# Varying a minibinder against a DUF1828 protein

The surface this binder covers, on a bacterial DUF1828 domain-containing protein, is built from helices, strands and loops, with leucines and phenylalanines set among histidines and charged side chains. The 66-residue minibinder meets it mainly with three strands. All structures and binding outcomes here are computed rather than measured.

Target sequence: MICTQLTSLLGLACHPLDDTGNVVMIETPFCFNDGDAMPVFVEHAGEQVRFFDDGAVFLHFRSRGISLSSATHTRFIKTAAQAHGASFTDNGEVEVWSRTDAASEGFSRYLATLMDLARWEIEHTGISSDAALFVEEVAHCLAAWKRGGNLRRNPSVTGITGRVYTLDFDLDGTMVLAVGSHHSATSSALHKLVDIHSLPANAKLKTLVVLDNRQDEQAARRESMVLNGASPVMDMTVLQERAGMNSTMQ

Starting binder: MRKIPKNTLDIQIDVDPYRDGDREPYQFVVSVLFITPDGKAVWRTAILTIDTTDLDEARRQAEARL

Co-folded model of the target and the binder:
């Protein structure tokens, strides 16, 4: 009955995760600044409820290139959580415990924690200039390669989970992702591609990953093998050649 | 997450790179895409910390916890 109580209290879509209904997922409109979703998981444990992110904060910051491999590197998460009476656990989860009869207050503290972390990202990490530069380089090459094609930026694609992903380009109906070769970026891209391609309505949707192989060819080959399971992959050096843009032309 | 859900569509296992000279534990991210009883597709995630300096051993331990 958790979903019935939470839907009546919050007015948000609620999904039991199994037949017991002890853990549910609540759909919210809240996102990190890049559109990455902030899911809310709720566990009922007697007279208490637990709001938790199932590691979404951890995954988000990893996808942004932030190292989270130590207690020192994750201290900013723990600090933000503690400011709202929340916790960042040893299992890499942001969580809030509350009494069942104070569930709306617990939900508010949970969201405040996540919003502070979204704000922290703006204030401390800034915009990744290398990733933005690569996207612009890919755009230039795509335009040169497919002259007369329809190139649109920031298309939205819905995955099987209902998450809406903002991708980098739509080139004549092909969705293009510009991905760096470090595996936090490729892991994030793989996650998105599986979500997108698992939706039956997307069965005819074409995707292409442009993988930046210019700095470390061997690392890029390893990551390409993983990504090819979900989408065709084109190395950036190949795209540059097809666009007529090589080092002698730059 | 201790058990793989029924109606699992995909399982992803990822690891943060080991840093040379660091003695920090490895962290693995296990993500499972599955269909809930009411037909909703959901990702579930578990973050595992394994205290070793041997990446192959750490990967074996992470996989054994699935």
């Amino acid at each position: 009955m958790i979903c019935t109580q939470l839907t009546s209290l919050l007015g948000l879509a609620c999904h039991p995760l199994d037949d017991t209904g002890n853990v549910v997922m609540i759909e919210t409109p809240f996102c990190f600044n890049d559109g990455d979703a902030m899911p809310v998981f709720v566990e009922h444990a007697g007279e208490q409820v637990r709001f938790f992110d199932d590691g979404a904060v951890f995954l988000h910051f990893r996808s942004r290139g932030i190292s989270l491999s130590s207690a020192t590197h994750t201290r900013f998460i723990k600090t933000a959580a503690q400011a709202h009476g929340a916790s960042f656990t040893d299992n890499g989860e942001v969580e809030v415990w509350s009494r069942t009869d104070a569930a709306s207050e617990g939900f508010s503290r949970y969201l405040a924690t996540l919003m502070d972390l979204a704000r922290w990202e703006i204030e401390h990490t800034g915009i990744s200039s290398d990733a933005a530069l690569f996207v612009e380089e890919v755009a230039h090459c795509l335009a040169a390669w497919k002259r007369g094609g329809n190139l649109r930026r920031n298309p939205s694609v819905t995955g099987i989970t209902g998450r809406v992903y903002t991708l980098d380009f739509d080139l004549d109906g092909t969705m293009v992702l510009a991905v760096g070769s470090h595996h936090s970026a490729t892991s994030s891209a793989l996650h998105k591609l599986v979500d997108i391609h698992s939706l039956p309505a997307n069965a005819k949707l074409k995707t292409l990953v442009v993988l930046d192989n210019r700095q470390d060819e061997q690392a890029a080959r390893r990551e390409s093998m993983v990504l090819n399971g979900a989408s065709p992959v084109m190395d950036m050096t190949v795209l540059q050649e097809r666009a007529g843009m090589n080092s002698t032309m730059q | 997450m201790r058990k793989i859900p029924k109606n699992t569509l995909d399982i992803q296992i990822d690891v943060d790179p080991y840093r040379d000279g660091d003695r920090e534990p490895y962290q693995f991210v296990v993500s499972v895409l599955f269909i809930t009883p009411d037909g909703k597709a959901v990702w579930r995630t578990a973050i595992l910390t394994i205290d070793t300096t041997d990446l192959d051993e750490a990967r074996r331990q992470a996989e054994a916890r699935l």

Each variant is built from, and compared with, the current lead, initially the starting binder.

## F34->L

Q: Is there any binding benefit from F34->L?

A: None; it is a predicted liability. Binder F34, on strand 2, rests against target L17, which leucine only grazes. The smaller side chain probably covers this hydrophobic spot less well.

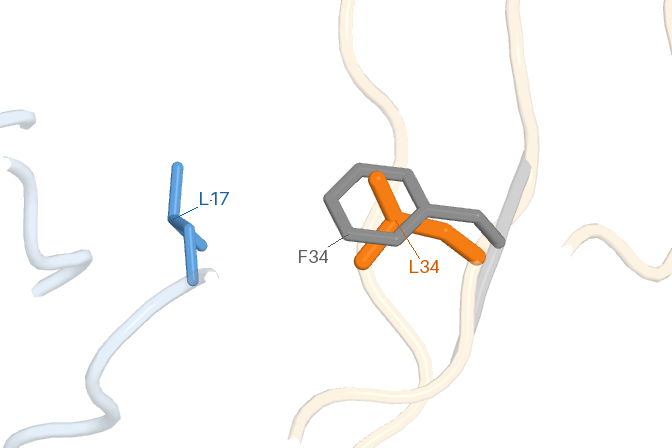
F34->L beside target L17, with the old side chain gray, the new one orange and target residues blue. Only one of the repeated predictions is pictured each time, with dashes for its possible hydrogen bonds; some don't hold up in repeat predictions, and the text doesn't count them.

## P37->V

Q: How does P37->V look for binding?

A: Poor; predicted binding deteriorates. The binder's loop proline lies against target L17, D18 and D19. Valine keeps only D18 of these, adding a backbone hydrogen bond with target P16. Proline's rigid ring may shape the loop to fit.

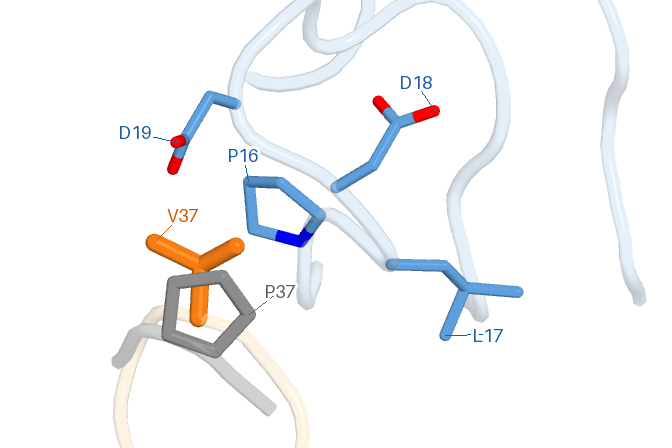
P37->V with target P16, L17, D18 and D19.

## Q27->R

Q: Does Q27->R retain, exceed or fall short of the current lead's binding?

A: It retains it, as modelled. This strand 2 position trades contact with target F58 for contact with S69 and hydrogen bonds to the target backbone at L68 and S69. The exchange appears even, and Q27 stays.

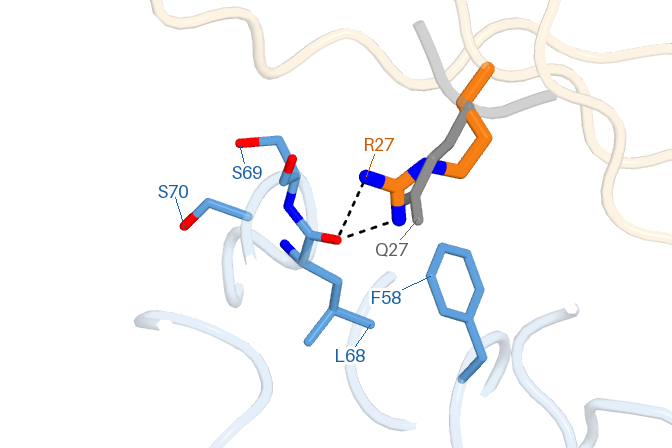
Q27->R with target F58, L68, S69 and S70.

## L9->F

Q: Does L9->F raise binding?

A: It doesn't; it lowers predicted binding. Binder L9, on strand 1, just brushes target I160, and phenylalanine finds no lasting partner. So small a contact change leaves the decline unexplained.

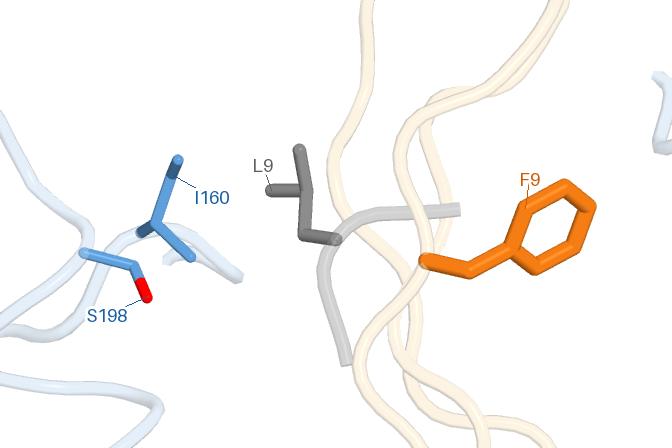
L9->F with target I160 and S198.

## D10->L

Q: Does D10->L give better affinity than the current lead has?

A: No, poorer predicted affinity. Binder D10, on strand 1, touches target V194, whereas leucine holds no contact. The binder shifts, gaining a salt bridge from its R2 to target D54 but losing one from its D14 to target R62. A hydrophobic replacement need not engage a hydrophobic neighbour.

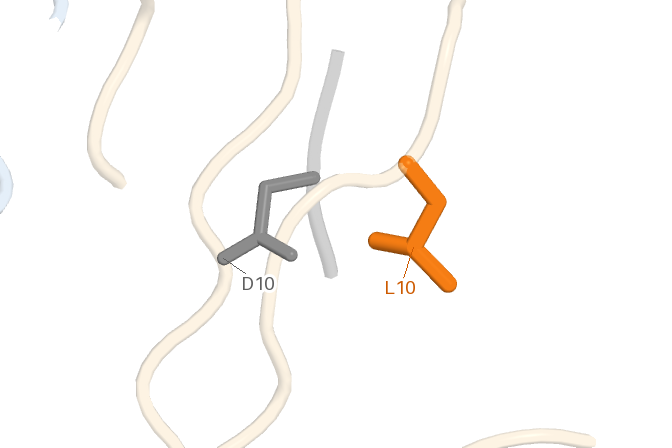
D10->L, with the old binder overlaid on the new pose and no target residue near enough to draw.

## W43->H

Q: Does any binding benefit come from W43->H?

A: None; it is a large predicted liability. On strand 3, binder W43 nestles against target T161, H191, V194 and D195, hydrogen bonding to H191 and D195. Histidine instead meets target M25 and F41 in a shifted pose. Its smaller ring probably cannot fill the original site.

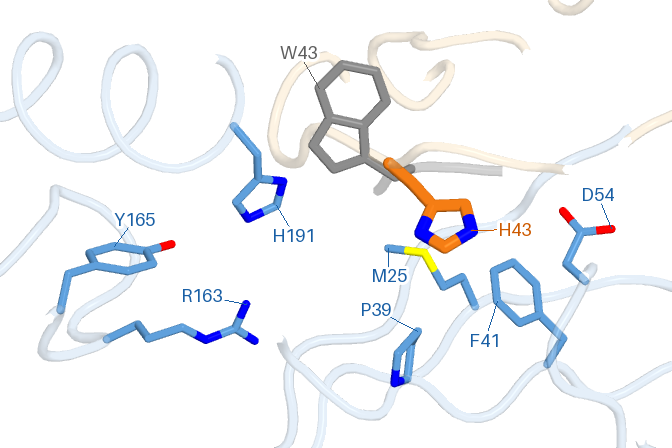
W43->H with target residues including M25, F41, R163 and H191.

## T36->W

Q: How does T36->W look for binding?

A: Very poor; predicted binding deteriorates sharply. Binder T36, on strand 2, sits against target L17. With tryptophan the binder cannot be reliably placed, perhaps because the bulky ring has no room.

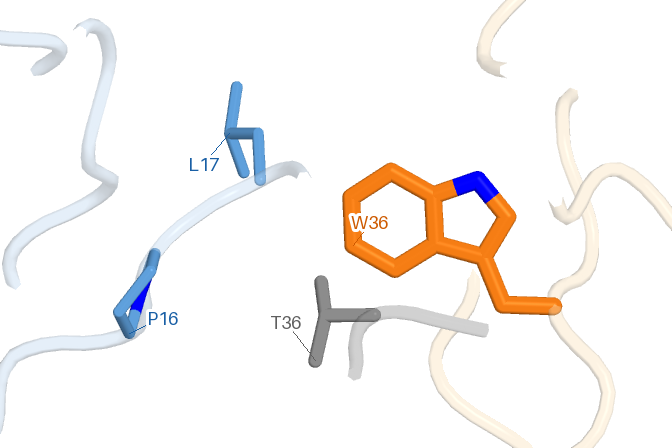
T36->W overlaid on the earlier pose, beside target P16 and L17.

## Q12->M

Q: Does Q12->M match, exceed or trail the current lead?

A: It matches it in predicted binding and is not kept. On strand 1, methionine preserves glutamine's contact with target L190 and adds H191. Target H191 now hydrogen bonds to binder S31 instead of W43, so gains and losses may cancel.

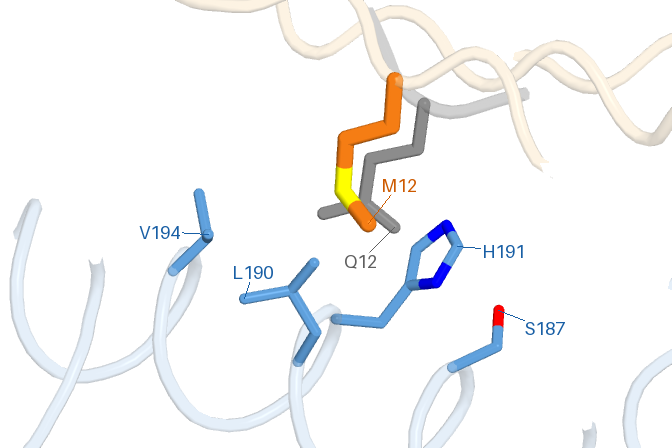
Q12->M with target S187, L190, H191 and V194.

## D14->Y

Q: Does D14->Y raise binding?

A: It doesn't; predicted binding is flat. Binder D14, on strand 1, forms a salt bridge with target R62 and a hydrogen bond with S187. Tyrosine instead leans on target H183 and S187 and hydrogen bonds to the S184 backbone, apparently compensating. D14 stays.

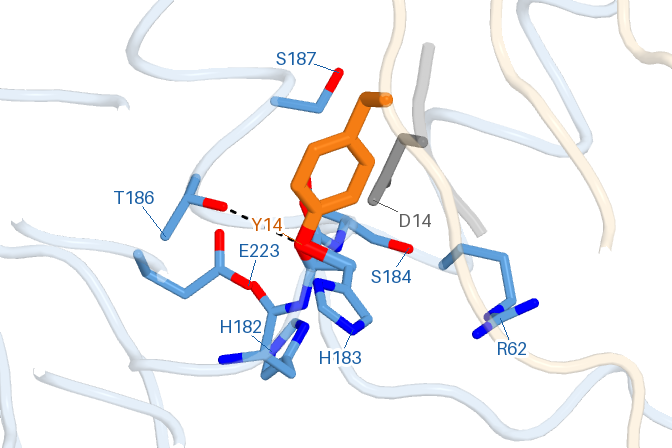
D14->Y with target residues including R62, H183, S184 and S187.

## D38->Y, K40->N, W43->Q and T45->Y

Q: Do D38->Y, K40->N, W43->Q and T45->Y together give better affinity?

A: No, far poorer predicted affinity. In the current lead, loop residue D38 hydrogen bonds to target H15, while on strand 3, K40 pairs with target E27, W43 bonds to target H191 and D195, and T45 touches target L59. No trustworthy pose emerges, and no single mutation can be blamed.

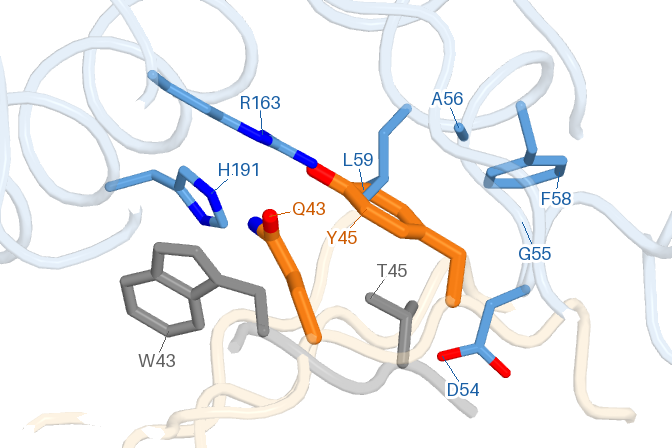
W43->Q and T45->Y overlaid on the earlier pose, near target D54, L59, R163 and H191.

## P25->G

Q: Is there any binding benefit from P25->G?

A: Yes, a predicted benefit, and this becomes the current lead. Neither residue at this loop position steadily touches the target. Nearby, binder Y18 gains target S69 and binder D20 hydrogen bonds to the backbone of target A71, while binder P17 and K40 release target H183 and M25, respectively. Glycine's flexibility may let the loop settle differently.

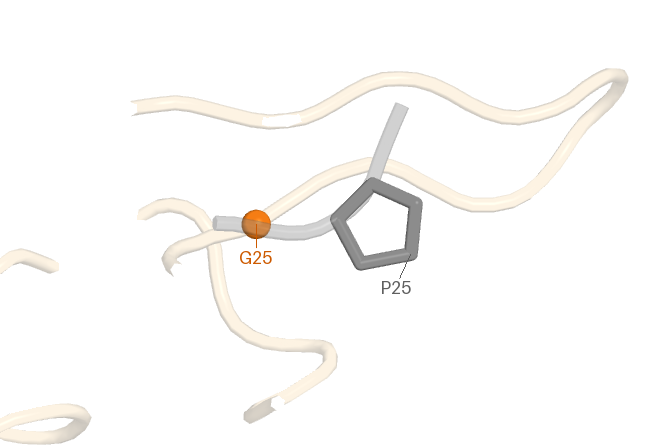
P25->G, with no target residue close enough to show.

## T45->N

Q: How does T45->N look for binding?

A: Unremarkable, with predicted binding unchanged. On strand 3, asparagine keeps threonine's backbone hydrogen bond to target D54 and its contact with target L59. An added hydrogen bond to the D54 backbone may merely replace one to water. T45 stays.

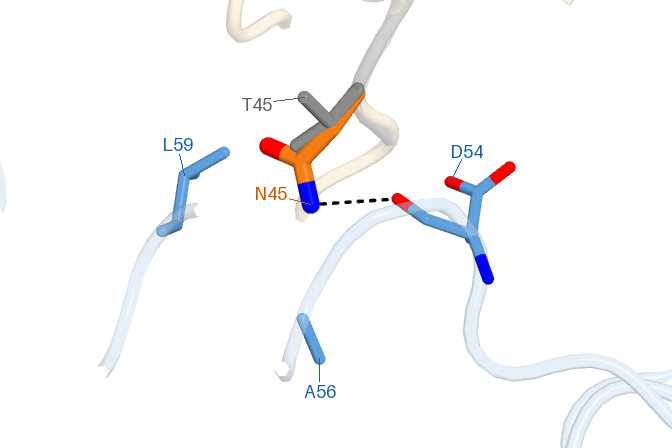
T45->N with target D54, A56 and L59.

## Q12->F

Q: Does Q12->F retain, exceed or fall short of the current lead's binding?

A: It exceeds it, as modelled, and is carried forward. Where glutamine touches target L190, phenylalanine spans L190 and V194. A broad ring may suit this hydrophobic helix face better than methionine, though that was tried on an earlier lead. Binder M1 and R2 also gain bonds to target D54 and E43, respectively, although R2 nears the like-charged target R50.

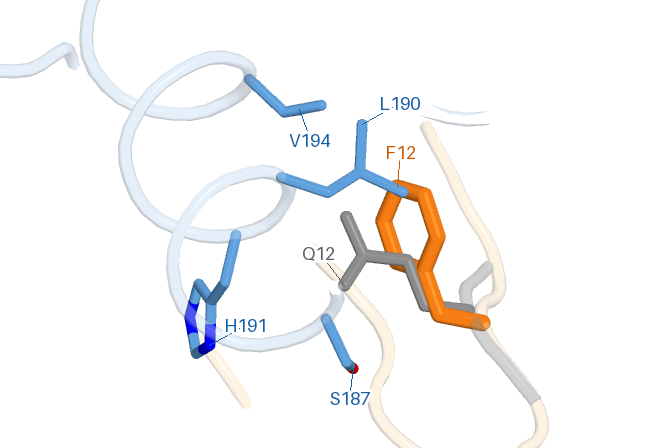
Q12->F with target S187, L190, H191 and V194.

## D14->N, L33->H, R44->K and I47->N

Q: Do D14->N, L33->H, R44->K and I47->N raise binding?

A: They don't; they greatly lower predicted binding. In the current lead, binder D14 and R44 form salt bridges with target R62 and D54, binder L33 covers target I160, and binder I47 meets target F58 and G92. Making hydrophobic contacts polar may hurt, but the variant has no dependable pose and the effects cannot be separated.

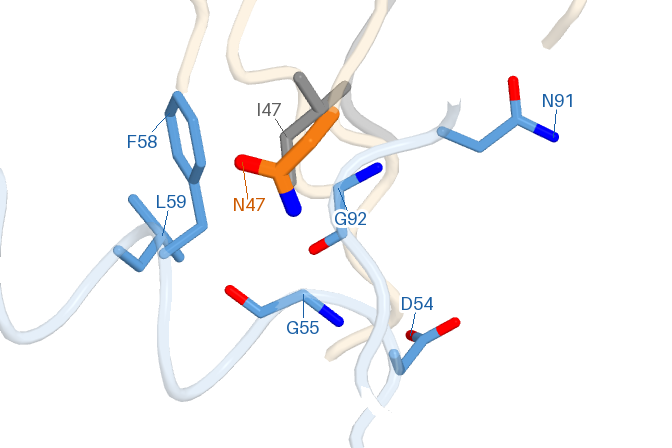
I47->N overlaid on the earlier pose, near target F58, L59, N91 and G92.

## T36->A

Q: Does T36->A give better affinity than the current lead has?

A: No, about equal predicted affinity, so the lead stands. Threonine's packing against target L17 fades to a light touch on P16 and L17. Together with the tryptophan result, this suggests the position tolerates trimming much better than bulk.

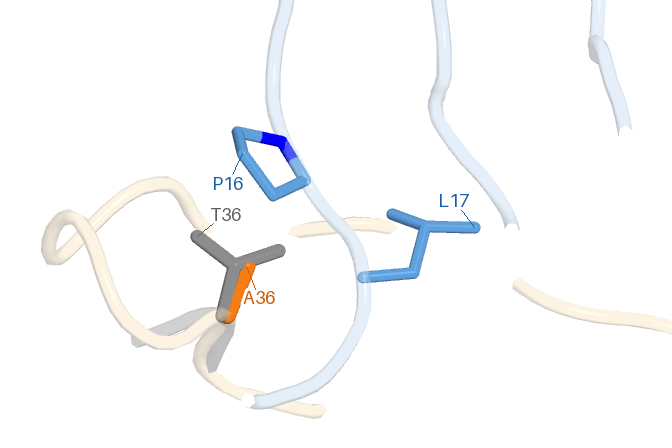
T36->A with target P16 and L17.

## F34->M, T36->A, T45->N and L48->I

Q: Is there any binding benefit from combining F34->M, T36->A, T45->N and L48->I?

A: Yes, a predicted benefit, and all four enter the current lead. Binder M34 only skims target L17, where phenylalanine packed, while binder A36 maintains contact with it. Binder N45 adds its hydrogen bond to the backbone of target D54. Position 48, on strand 3, has no steady partner before or after, but neighbouring I47 exchanges target G92 for L59. T36->A and T45->N are each neutral alone, so the gain may come from the other mutations or from the combination.

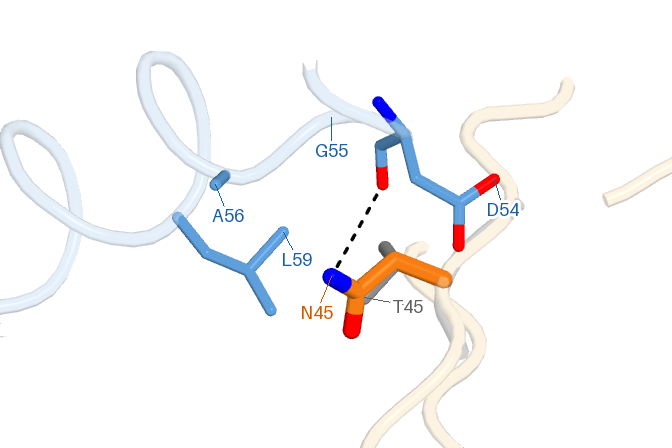
T45->N with target D54, G55, A56 and L59.

## D16->S, P37->H, R44->E and I47->E

Q: How do D16->S, P37->H, R44->E and I47->E look for binding?

A: Very poor; predicted binding falls steeply. In the current lead, binder D16 and R44 pair with target R62 and D54, binder P37 touches target L17 and D18, and binder I47 covers target F58 and L59. The variant's placement is uncertain. Glutamate could repel target D54 from position 44 and suit the hydrophobic patch poorly at 47, but neither effect is isolated.

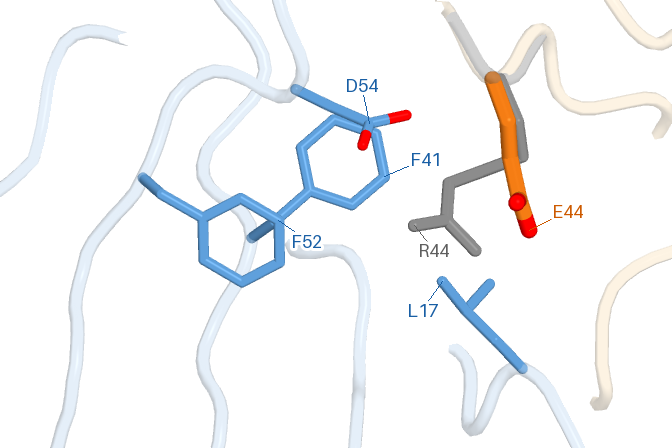
R44->E overlaid on the earlier pose, with target L17, F41, F52 and D54.

## R19->N, Q27->V, V29->W and R44->T

Q: With R19->N, Q27->V, V29->W and R44->T, does the variant match, exceed or trail the current lead?

A: It trails far behind in predicted binding. Binder N19 keeps the backbone hydrogen bond with target S69. Binder V27 loses target F58, while W29 adds target F58 and L68 to valine's contacts with L59 and R62. Binder T44 keeps target F41 but loses L17 and the D54 salt bridge, a plausible but unproven cause.

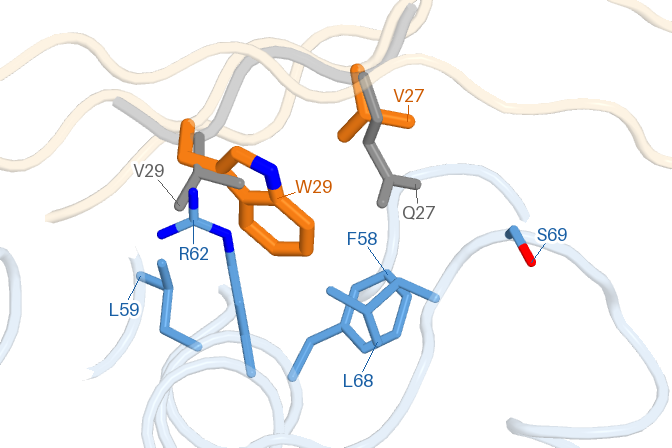
V29->W and Q27->V with target F58, L59, R62, L68 and S69.

## The resulting design

The best design carries Q12->F, P25->G, F34->M, T36->A, T45->N and L48->I, and its predicted binding is far better than the starting binder's.

Final sequence: MRKIPKNTLDIFIDVDPYRDGDREGYQFVVSVLMIAPDGKAVWRNAIITIDTTDLDEARRQAEARL

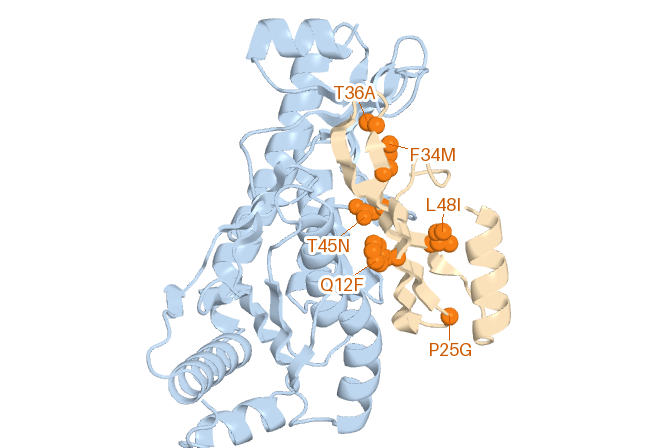
The whole complex, with the target pale blue, the binder pale orange and side chains that differ from the start as orange spheres.

## What this target wants

The predictions favor a binder whose strand 3 places tryptophan at 43 against target H191 and D195. They also appear to favor arginine at 44 beside target D54 and a hydrophobic residue at 47 over target F58 and L59, although that evidence comes only from combined mutations.

Around this core, they favor phenylalanine at binder position 12 against target L190 and V194, proline at 37, glycine at 25 and a small residue at 36. Binder positions 14, 27 and 45 each tolerate an alternative that hydrogen bonds to the target.

They disfavor shrinking binder W43, bulk at 36, phenylalanine at 9 and leucine at 10 or 34, although methionine at 34 is accepted in combination.